Biochemist: Which surface of the target, the Sigma D regulator from Gammaproteobacteria, does this nanobody cover?

Target: MLDTCTIEERWSGVNDMIERWLEERQKLIVEFCAAGEDHKSAEQLHKRLQNFCQLLVDYVCAGHFEVYYQLLREAEEFKDGSANIAQGLLPELNENTSIAMEFHDQYAETDPSTPLNDLSTKLSKLGETLELRFEIEDRLIDVMHNAHKAVVASEA

Starting binder: EVQLVESGGGVVQPGGSLRLSCAASGFTLSKYPMYWYRQAAGIERELIASITLSGSTSYADSVKGRFTISRDNSENTMYLQMNSLRAEDTGLYYCVKVSPDKELGYPWEQVWGQGTLVTVSS

Predicted complex (target, then binder):
């Protein structure tokens, strides 16, 4: 309970983490769009897919093992029910991750001789999966911002 | 079998340095994001450093600027260089491999080493 850091110092660290994480989300979105464009060769397309799958794994892992973990830790310090709300979102994120990793498992280590028969359909489905993921993650962030506002107001 | 073995822990004075190693076997370390965690007695495990497949690194605020994560793919080994050590850095240090798991329940396979002890005392 008694930390050596102030509430504002911990919150500044959480905000910086969120900002860096959302920058990685932006990189993921850019590379997702690039993977869906027309390409000059099979080699170019497979390279784009490998780059995208690398960012996909990195983004998903950062969520589960860096960001969500830290947000739950901070939510428990608020003691206002925000940790319970945040915990309730994790099952949806876990299911979302399983769907996203099916794409990764199929396309991450293909070579130019590998047929990509259903890529357009799989990219469309993944796009829907990522949109839902970002909505859930944004709710998690909003829960944390509302809890922090309440703590600051009660201490004013 | 997938295994992680940490080494390099020991007793060091405040301000000192240590280099931890995490030797991986049974998988290619560079194909997964990798993490360092630490645990002081009576406290939950704390994520302190991560390295992505692309080589980007991230650190907890408590260690940023003092610790550096890296890996050597030819040795299949991850490292944590710890400088300017403080008493609060004392704890058991773990490396962690995580990967997606398609089975229900906990969705992520986690492989943890047994840990290496770092003690910072005068």
């Amino acid at each position: 309970m008694l930390d050596t850091c102030t509430i504002e110092e911990r919150w500044s660290g959480v905000n910086d983490m969120i900002e860096r994480w959302l920058e990685e989300r932006q990189k993921l979105i850019v590379e997702f769009c690039a993977a869906g464009e027309d390409h000059k060769s099979a080699e170019q397309l497979h390279k784009r897919l490998q780059n995208f799958c690398q960012l996909l794994v990195d983004y998903v892992c950062a969520g589960h093992f860096e960001v969500y973990y830290q947000l739950l830790r901070e939510a428990e310090e608020f003691k206002d029910g925000s940790a319970n709300i945040a915990q309730g979102l994790l099952p949806e994120l876990n299911e979302n991750t399983s769907i996203a990793m099916e794409f990764h498992d199929q396309y991450a280590e293909t070579d130019p001789s590998t047929p990509l028969n259903d890529l357009s359909t799989k990219l469309s489905k993944l796009g829907e999966t990522l949109e839902l993921r970002f909505e859930i993650e944004d709710r998690l962030i909003d829960v944390m911002h509302n809890a922090h506002k309440a703590v600051v107001a009660s201490e004013a | 079998e997938v295994q992680l073995v940490e080494s390099g822990g020991g007793v060091v004075q405040p301000g000192g340095s240590l280099r931890l190693s995490c030797a991986a076997s049974g998988f290619t370390l560079s194909k997964y994001p990798m993490y360092w965690y630490r645990q002081a007695a009576g406290i939950e495990r704390e994520l302190i450093a991560s390295i992505t497949l692309s080589g980007s690194t991230s650190y907890a605020d408590s260690v940023k600027g003092r610790f550096t994560i890296s890996r050597d793919n030819s040795e299949n080994t991850m490292y944590l260089q710890m400088n300017s050590l403080r008493a609060e850095d004392t704890g058991l240090y773990y490396c962690v491999k995580v990967s997606p798991d398609k089975e229900l329940g906990y969705p992520w396979e986690q492989v943890w080493g047994q840990g290496t002890l770092v003690t910072v005392s005068s």

Structural biologist: A mostly helical face, where the target's acidic D58 and E66 lie alongside nonpolar C61, F65 and M101. Numbering is sequential along each chain, not by an antibody scheme. All structures and shifts in binding are predicted, not measured.

Biochemist: Does S54→H in the binder's CDR2 hurt or help binding?

Structural biologist: Neither, by prediction. Serine grazes target Q54 and D58, while histidine rests against target L55 and hydrogen-bonds to D58. Contacts lost elsewhere may offset this. The start remains our baseline.

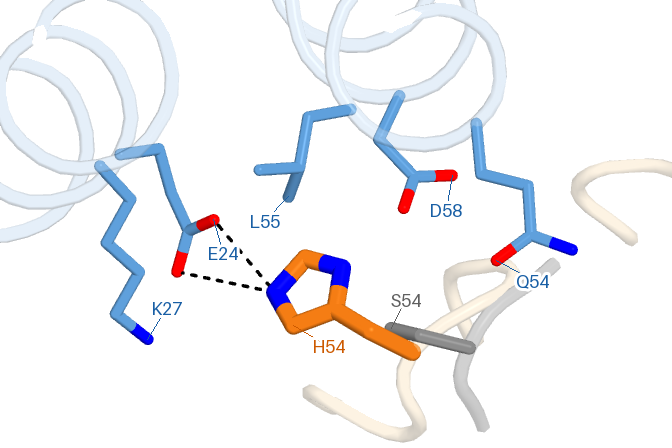
S54→H near target Q54, L55 and D58, with the old side chain gray, the new one orange and target residues blue. Dashes in these pictures mark polar contacts in a single prediction; some don't hold up in repeat predictions, and the text doesn't count them.

Biochemist: What would you anticipate from T52→Y?

Structural biologist: A large predicted improvement. Threonine at this CDR2 position touches only target D58. Tyrosine also covers target C61, A62 and E66 and hydrogen-bonds to E66, probably benefiting from a broad ring with a polar tip. This becomes the baseline.

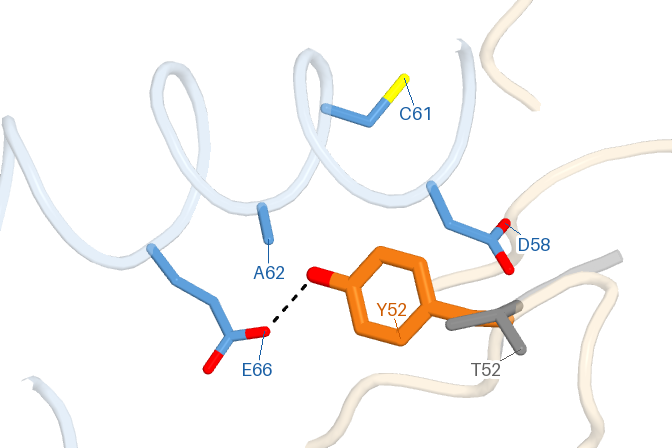
T52→Y with target D58, C61, A62 and E66.

Biochemist: After Y35→V in CDR1, how well does it bind?

Structural biologist: Far less well, the predictions say. Tyrosine lies against target F65, whereas valine makes no lasting contact, apparently too short to reach that ring.

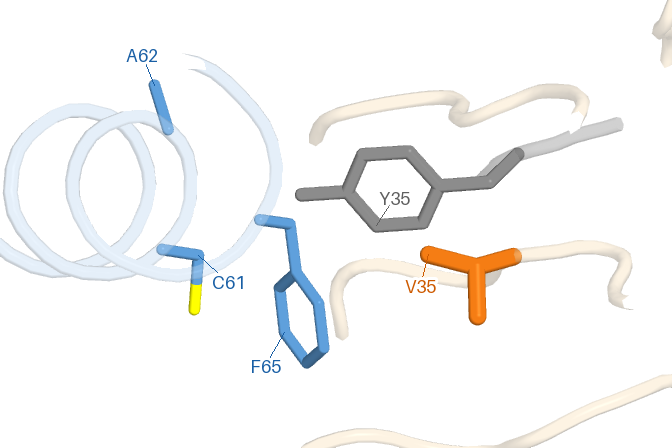
Y35→V with target C61, A62 and F65.

Biochemist: What is the impact of Y52→F on binding strength?

Structural biologist: Predicted strength drops sharply. Removing just the hydroxyl costs the hydrogen bond to target E66 and the packing against target C61, A62 and E66, leaving D58. That bond may hold the ring in place.

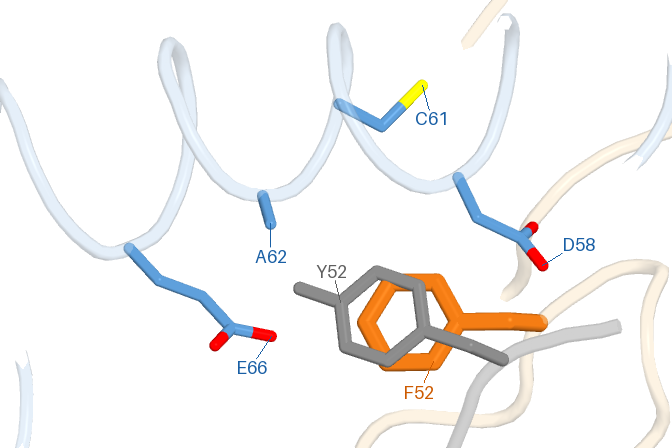
Y52→F with target D58, C61, A62 and E66.

Biochemist: Would ordering Y52→F/P100→I/W108→Y give me a better binder?

Structural biologist: No, expect a much worse one. Phenylalanine again retains only target D58. In CDR3, isoleucine merely brushes target M101, where proline packs, and tyrosine loses tryptophan's contacts with target V60, C61, H64, F65 and T97. Y52→F is very costly alone, so the others' share is unclear.

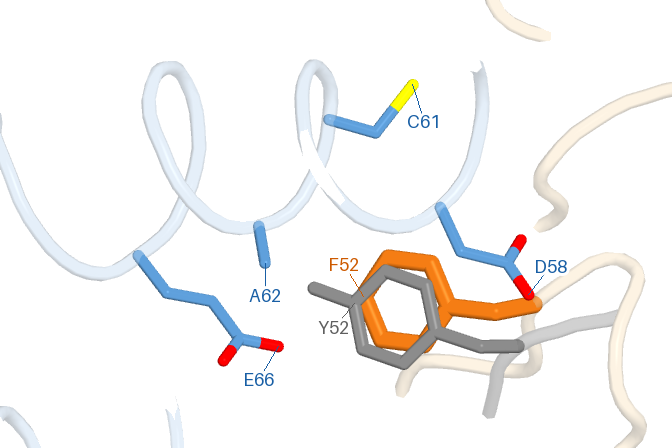
The Y52→F site of this mutant, with target D58, C61, A62 and E66.

Biochemist: Does S50→R in CDR2 impair binding?

Structural biologist: Yes, modelled binding is badly impaired. Serine only skims target E66, and arginine forms a salt bridge with it. However, binder S58 loses its hydrogen bond to E66, and binder Y52 leaves target A62. The bulky side chain may disturb its neighbours.

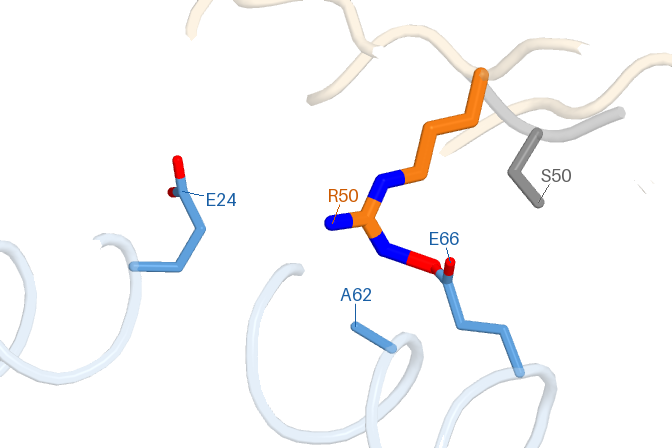
S50→R with target E24, A62 and E66.

Biochemist: Does Y52→S help or hurt?

Structural biologist: It hurts predicted binding greatly. Of tyrosine's partners, serine keeps only target D58. A hydroxyl on so short a side chain seems unable to reach target E66.

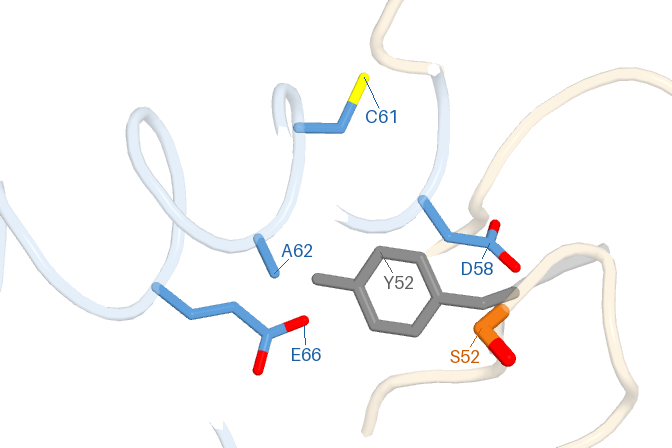
Y52→S with target D58, C61, A62 and E66.

Biochemist: And what would you expect from Y52→A?

Structural biologist: A steep decline in computed binding. Alanine likewise touches only target D58, having neither a ring to cover target C61 and A62 nor a donor for E66. The baseline keeps Y52.

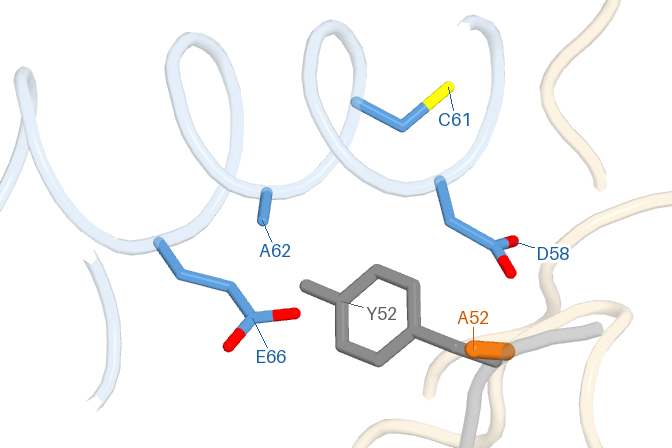
Y52→A with target D58, C61, A62 and E66.

Biochemist: How well does the W108→I mutant bind?

Structural biologist: About as well as before, by prediction. Isoleucine gives up target V60 and T97 but keeps C61, H64 and F65, suggesting that a smaller hydrophobic group can serve here. The baseline stays.

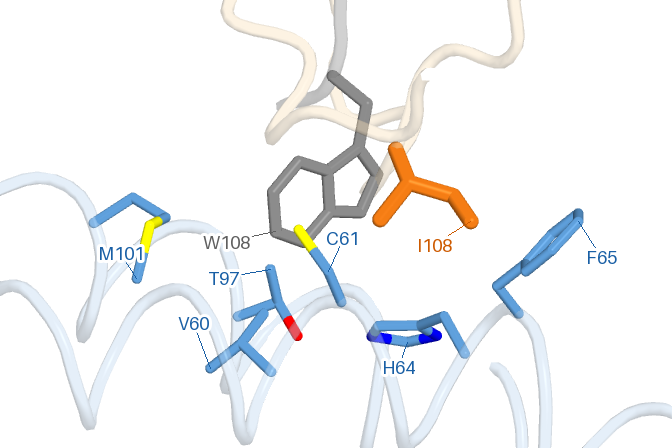
W108→I with target V60, C61, H64, F65 and T97.

Biochemist: What does S54→T do to binding strength?

Structural biologist: Predicted strength increases. Threonine preserves serine's backbone and side-chain hydrogen bonds to target D58 and adds packing against target L55. Histidine also reaches L55, without benefit in the starting binder, so threonine's compact fit may matter. T54 joins the baseline.

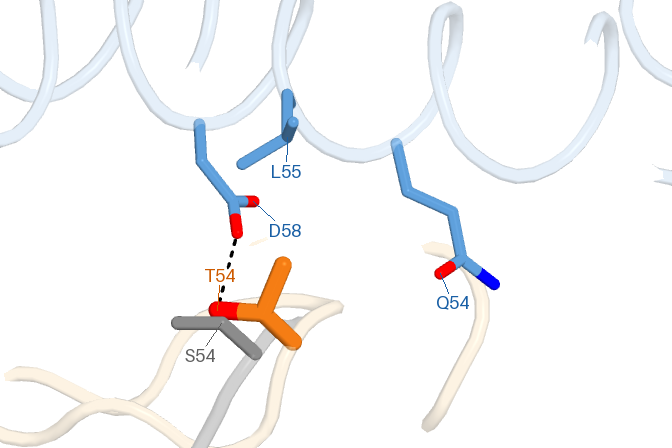
S54→T with target Q54, L55 and D58.

Biochemist: Would Y35→I/L53→H/V98→M be a better binder to order?

Structural biologist: No, it is predicted to be far worse. Isoleucine hardly reaches target F65, where tyrosine packs. Histidine in CDR2 trades leucine's contact with target V57 for a hydrogen bond to target Q54. Methionine in CDR3 keeps valine's contact with F65 and adds target C61. The loss echoes Y35→V, but no single change can be blamed.

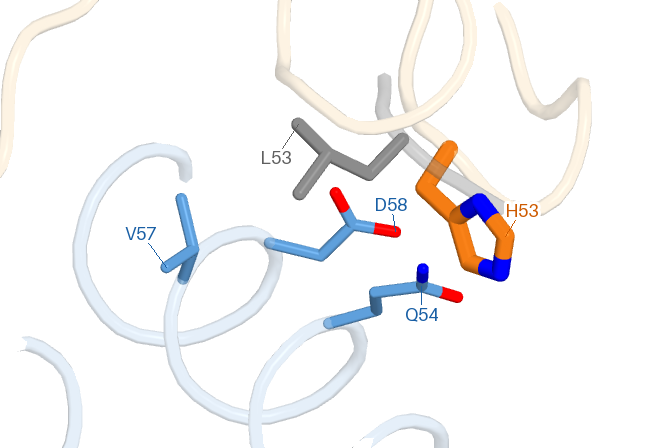
The L53→H site with target Q54, V57 and D58.

Biochemist: Does D101→Y in CDR3 impair binding?

Structural biologist: No, computed binding is essentially unchanged. Aspartate has no stable partner, while tyrosine lies against target M101 and D105 and hydrogen-bonds to target H104 and D105. Meanwhile binder S50 and Y52 lose some contact with target E66, perhaps cancelling the gain. It isn't carried forward.

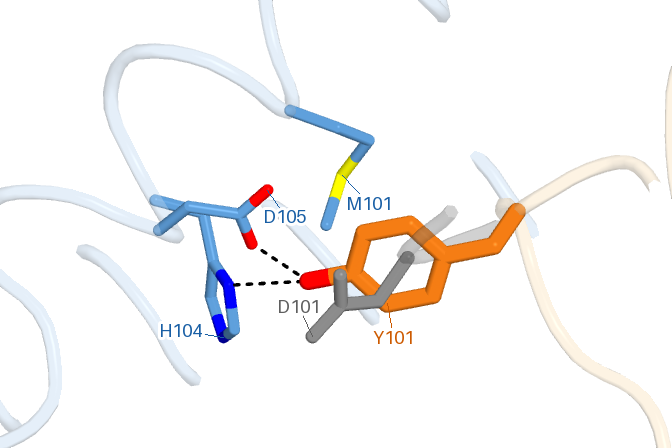
D101→Y with target M101, H104 and D105.

Biochemist: Does W108→Y hurt or help?

Structural biologist: It hurts, in the predictions. In this baseline tryptophan touches target H64 and T97, and tyrosine touches H64 and F65. Since isoleucine is tolerated in the earlier baseline, the hydroxyl may suit this spot poorly, though the contacts don't settle it.

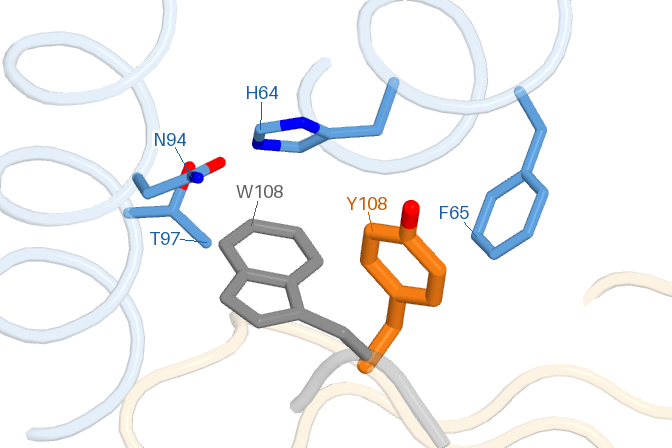
W108→Y with target H64, F65 and T97.

Biochemist: What outcome would you anticipate for P100→I/E109→L/Q110→D, all in CDR3?

Structural biologist: An improvement in predicted binding. Isoleucine keeps proline's contact with target M101. Leucine settles against target F65 where glutamate has no steady partner, while aspartate drops glutamine's contact with F65. Binder K102 gains a salt bridge to target D105, and binder W108 leaves target H64 and T97. Hydrophobic cover for F65 may help, but no change is isolated. All three enter the baseline.

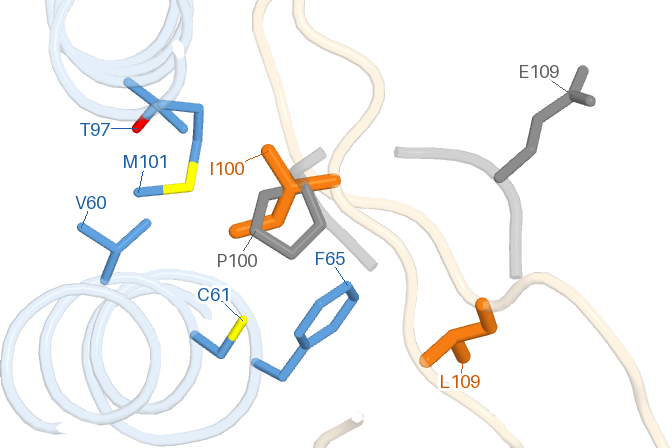
P100→I/E109→L with target C61, F65, T97 and M101.

Biochemist: After K31→Y/Y35→M/I100→A, how well does it bind?

Structural biologist: Less well, as modelled. In CDR1, tyrosine replaces lysine's salt bridge to target E109 with packing, plus a backbone hydrogen bond to target H104. Methionine and alanine still touch target F65 and M101, respectively. The binder also shifts position and loses its salt bridge to target D105, so the cause is hard to assign.

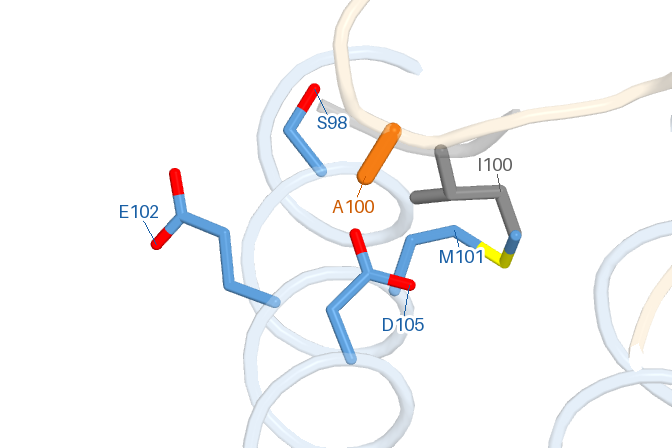
I100→A with target S98, M101, E102 and D105, the old binder laid onto the new pose.

Biochemist: How does Y52→V affect binding strength?

Structural biologist: Computed strength falls a long way. Valine retains target D58 but loses A62 and E66, so a small hydrophobic group appears to be no substitute for tyrosine.

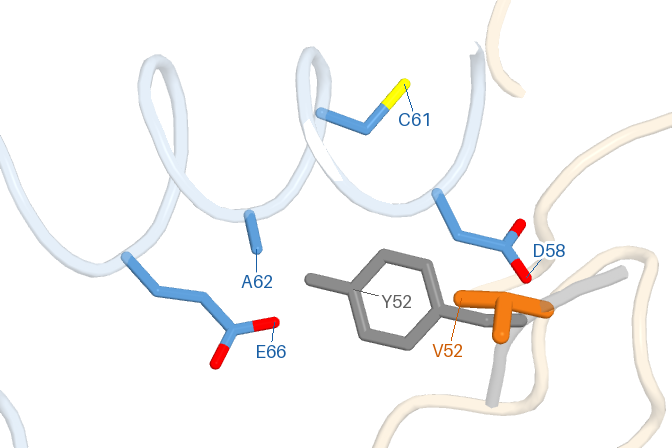
Y52→V with target D58, C61, A62 and E66.

Biochemist: Would ordering Y52→R get me a better binder?

Structural biologist: No, a worse one is predicted. Arginine keeps target D58 and forms salt bridges with target E24 and E66, but lacks tyrosine's packing against A62 and E66. Reaching E66 may explain why the decline is milder than with the other replacements.

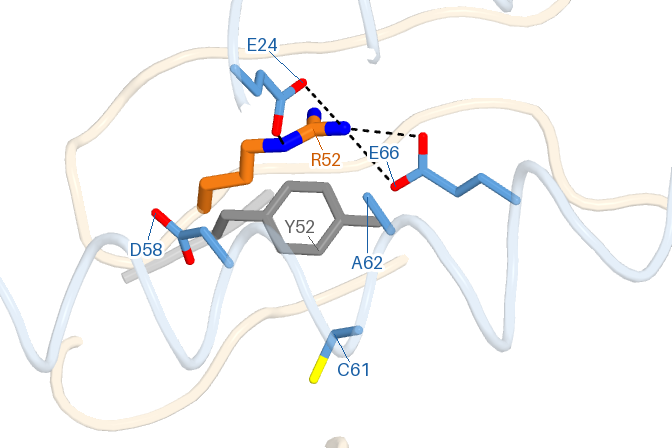
Y52→R with target E24, D58, A62 and E66.

Biochemist: Which design comes out best overall?

Structural biologist: The one carrying T52→Y/S54→T/P100→I/E109→L/Q110→D. It is predicted to bind far better than the start, with a confidently modelled interface.

Its sequence: EVQLVESGGGVVQPGGSLRLSCAASGFTLSKYPMYWYRQAAGIERELIASIYLTGSTSYADSVKGRFTISRDNSENTMYLQMNSLRAEDTGLYYCVKVSIDKELGYPWLDVWGQGTLVTVSS

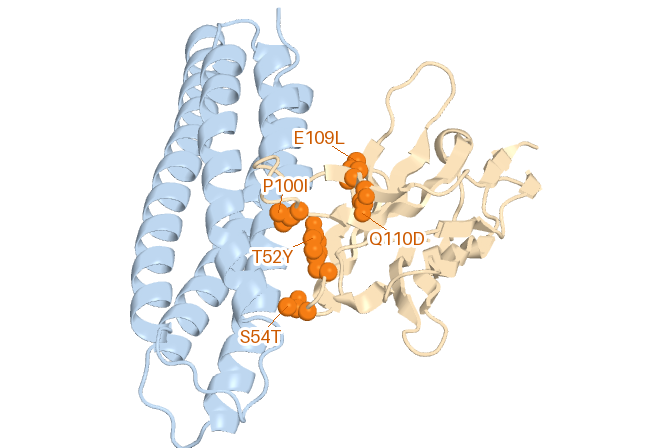
The whole final complex, target pale blue and binder pale orange, with side chains that differ from the start as orange spheres.

Biochemist: So what does this target want from a binder?

Structural biologist: The predictions most clearly favor tyrosine at binder position 52, with its ring against the helix and its hydroxyl reaching target E66. Small serines at binder positions 50 and 58 share that glutamate, and threonine at 54 bonds to target D58 while touching L55.

They also favor hydrophobic cover for target F65, supplied by binder Y35 with V98, P107 and L109. In the best design, binder I100 meets target M101, and binder K31 and K102 pair with target E109 and D105, though their separate contributions are unknown.

They argue against replacing binder Y52, shortening Y35, or placing arginine at 50 or tyrosine at 108. Added contacts alone don't ensure better predicted binding, especially when existing ones around target E66 are lost.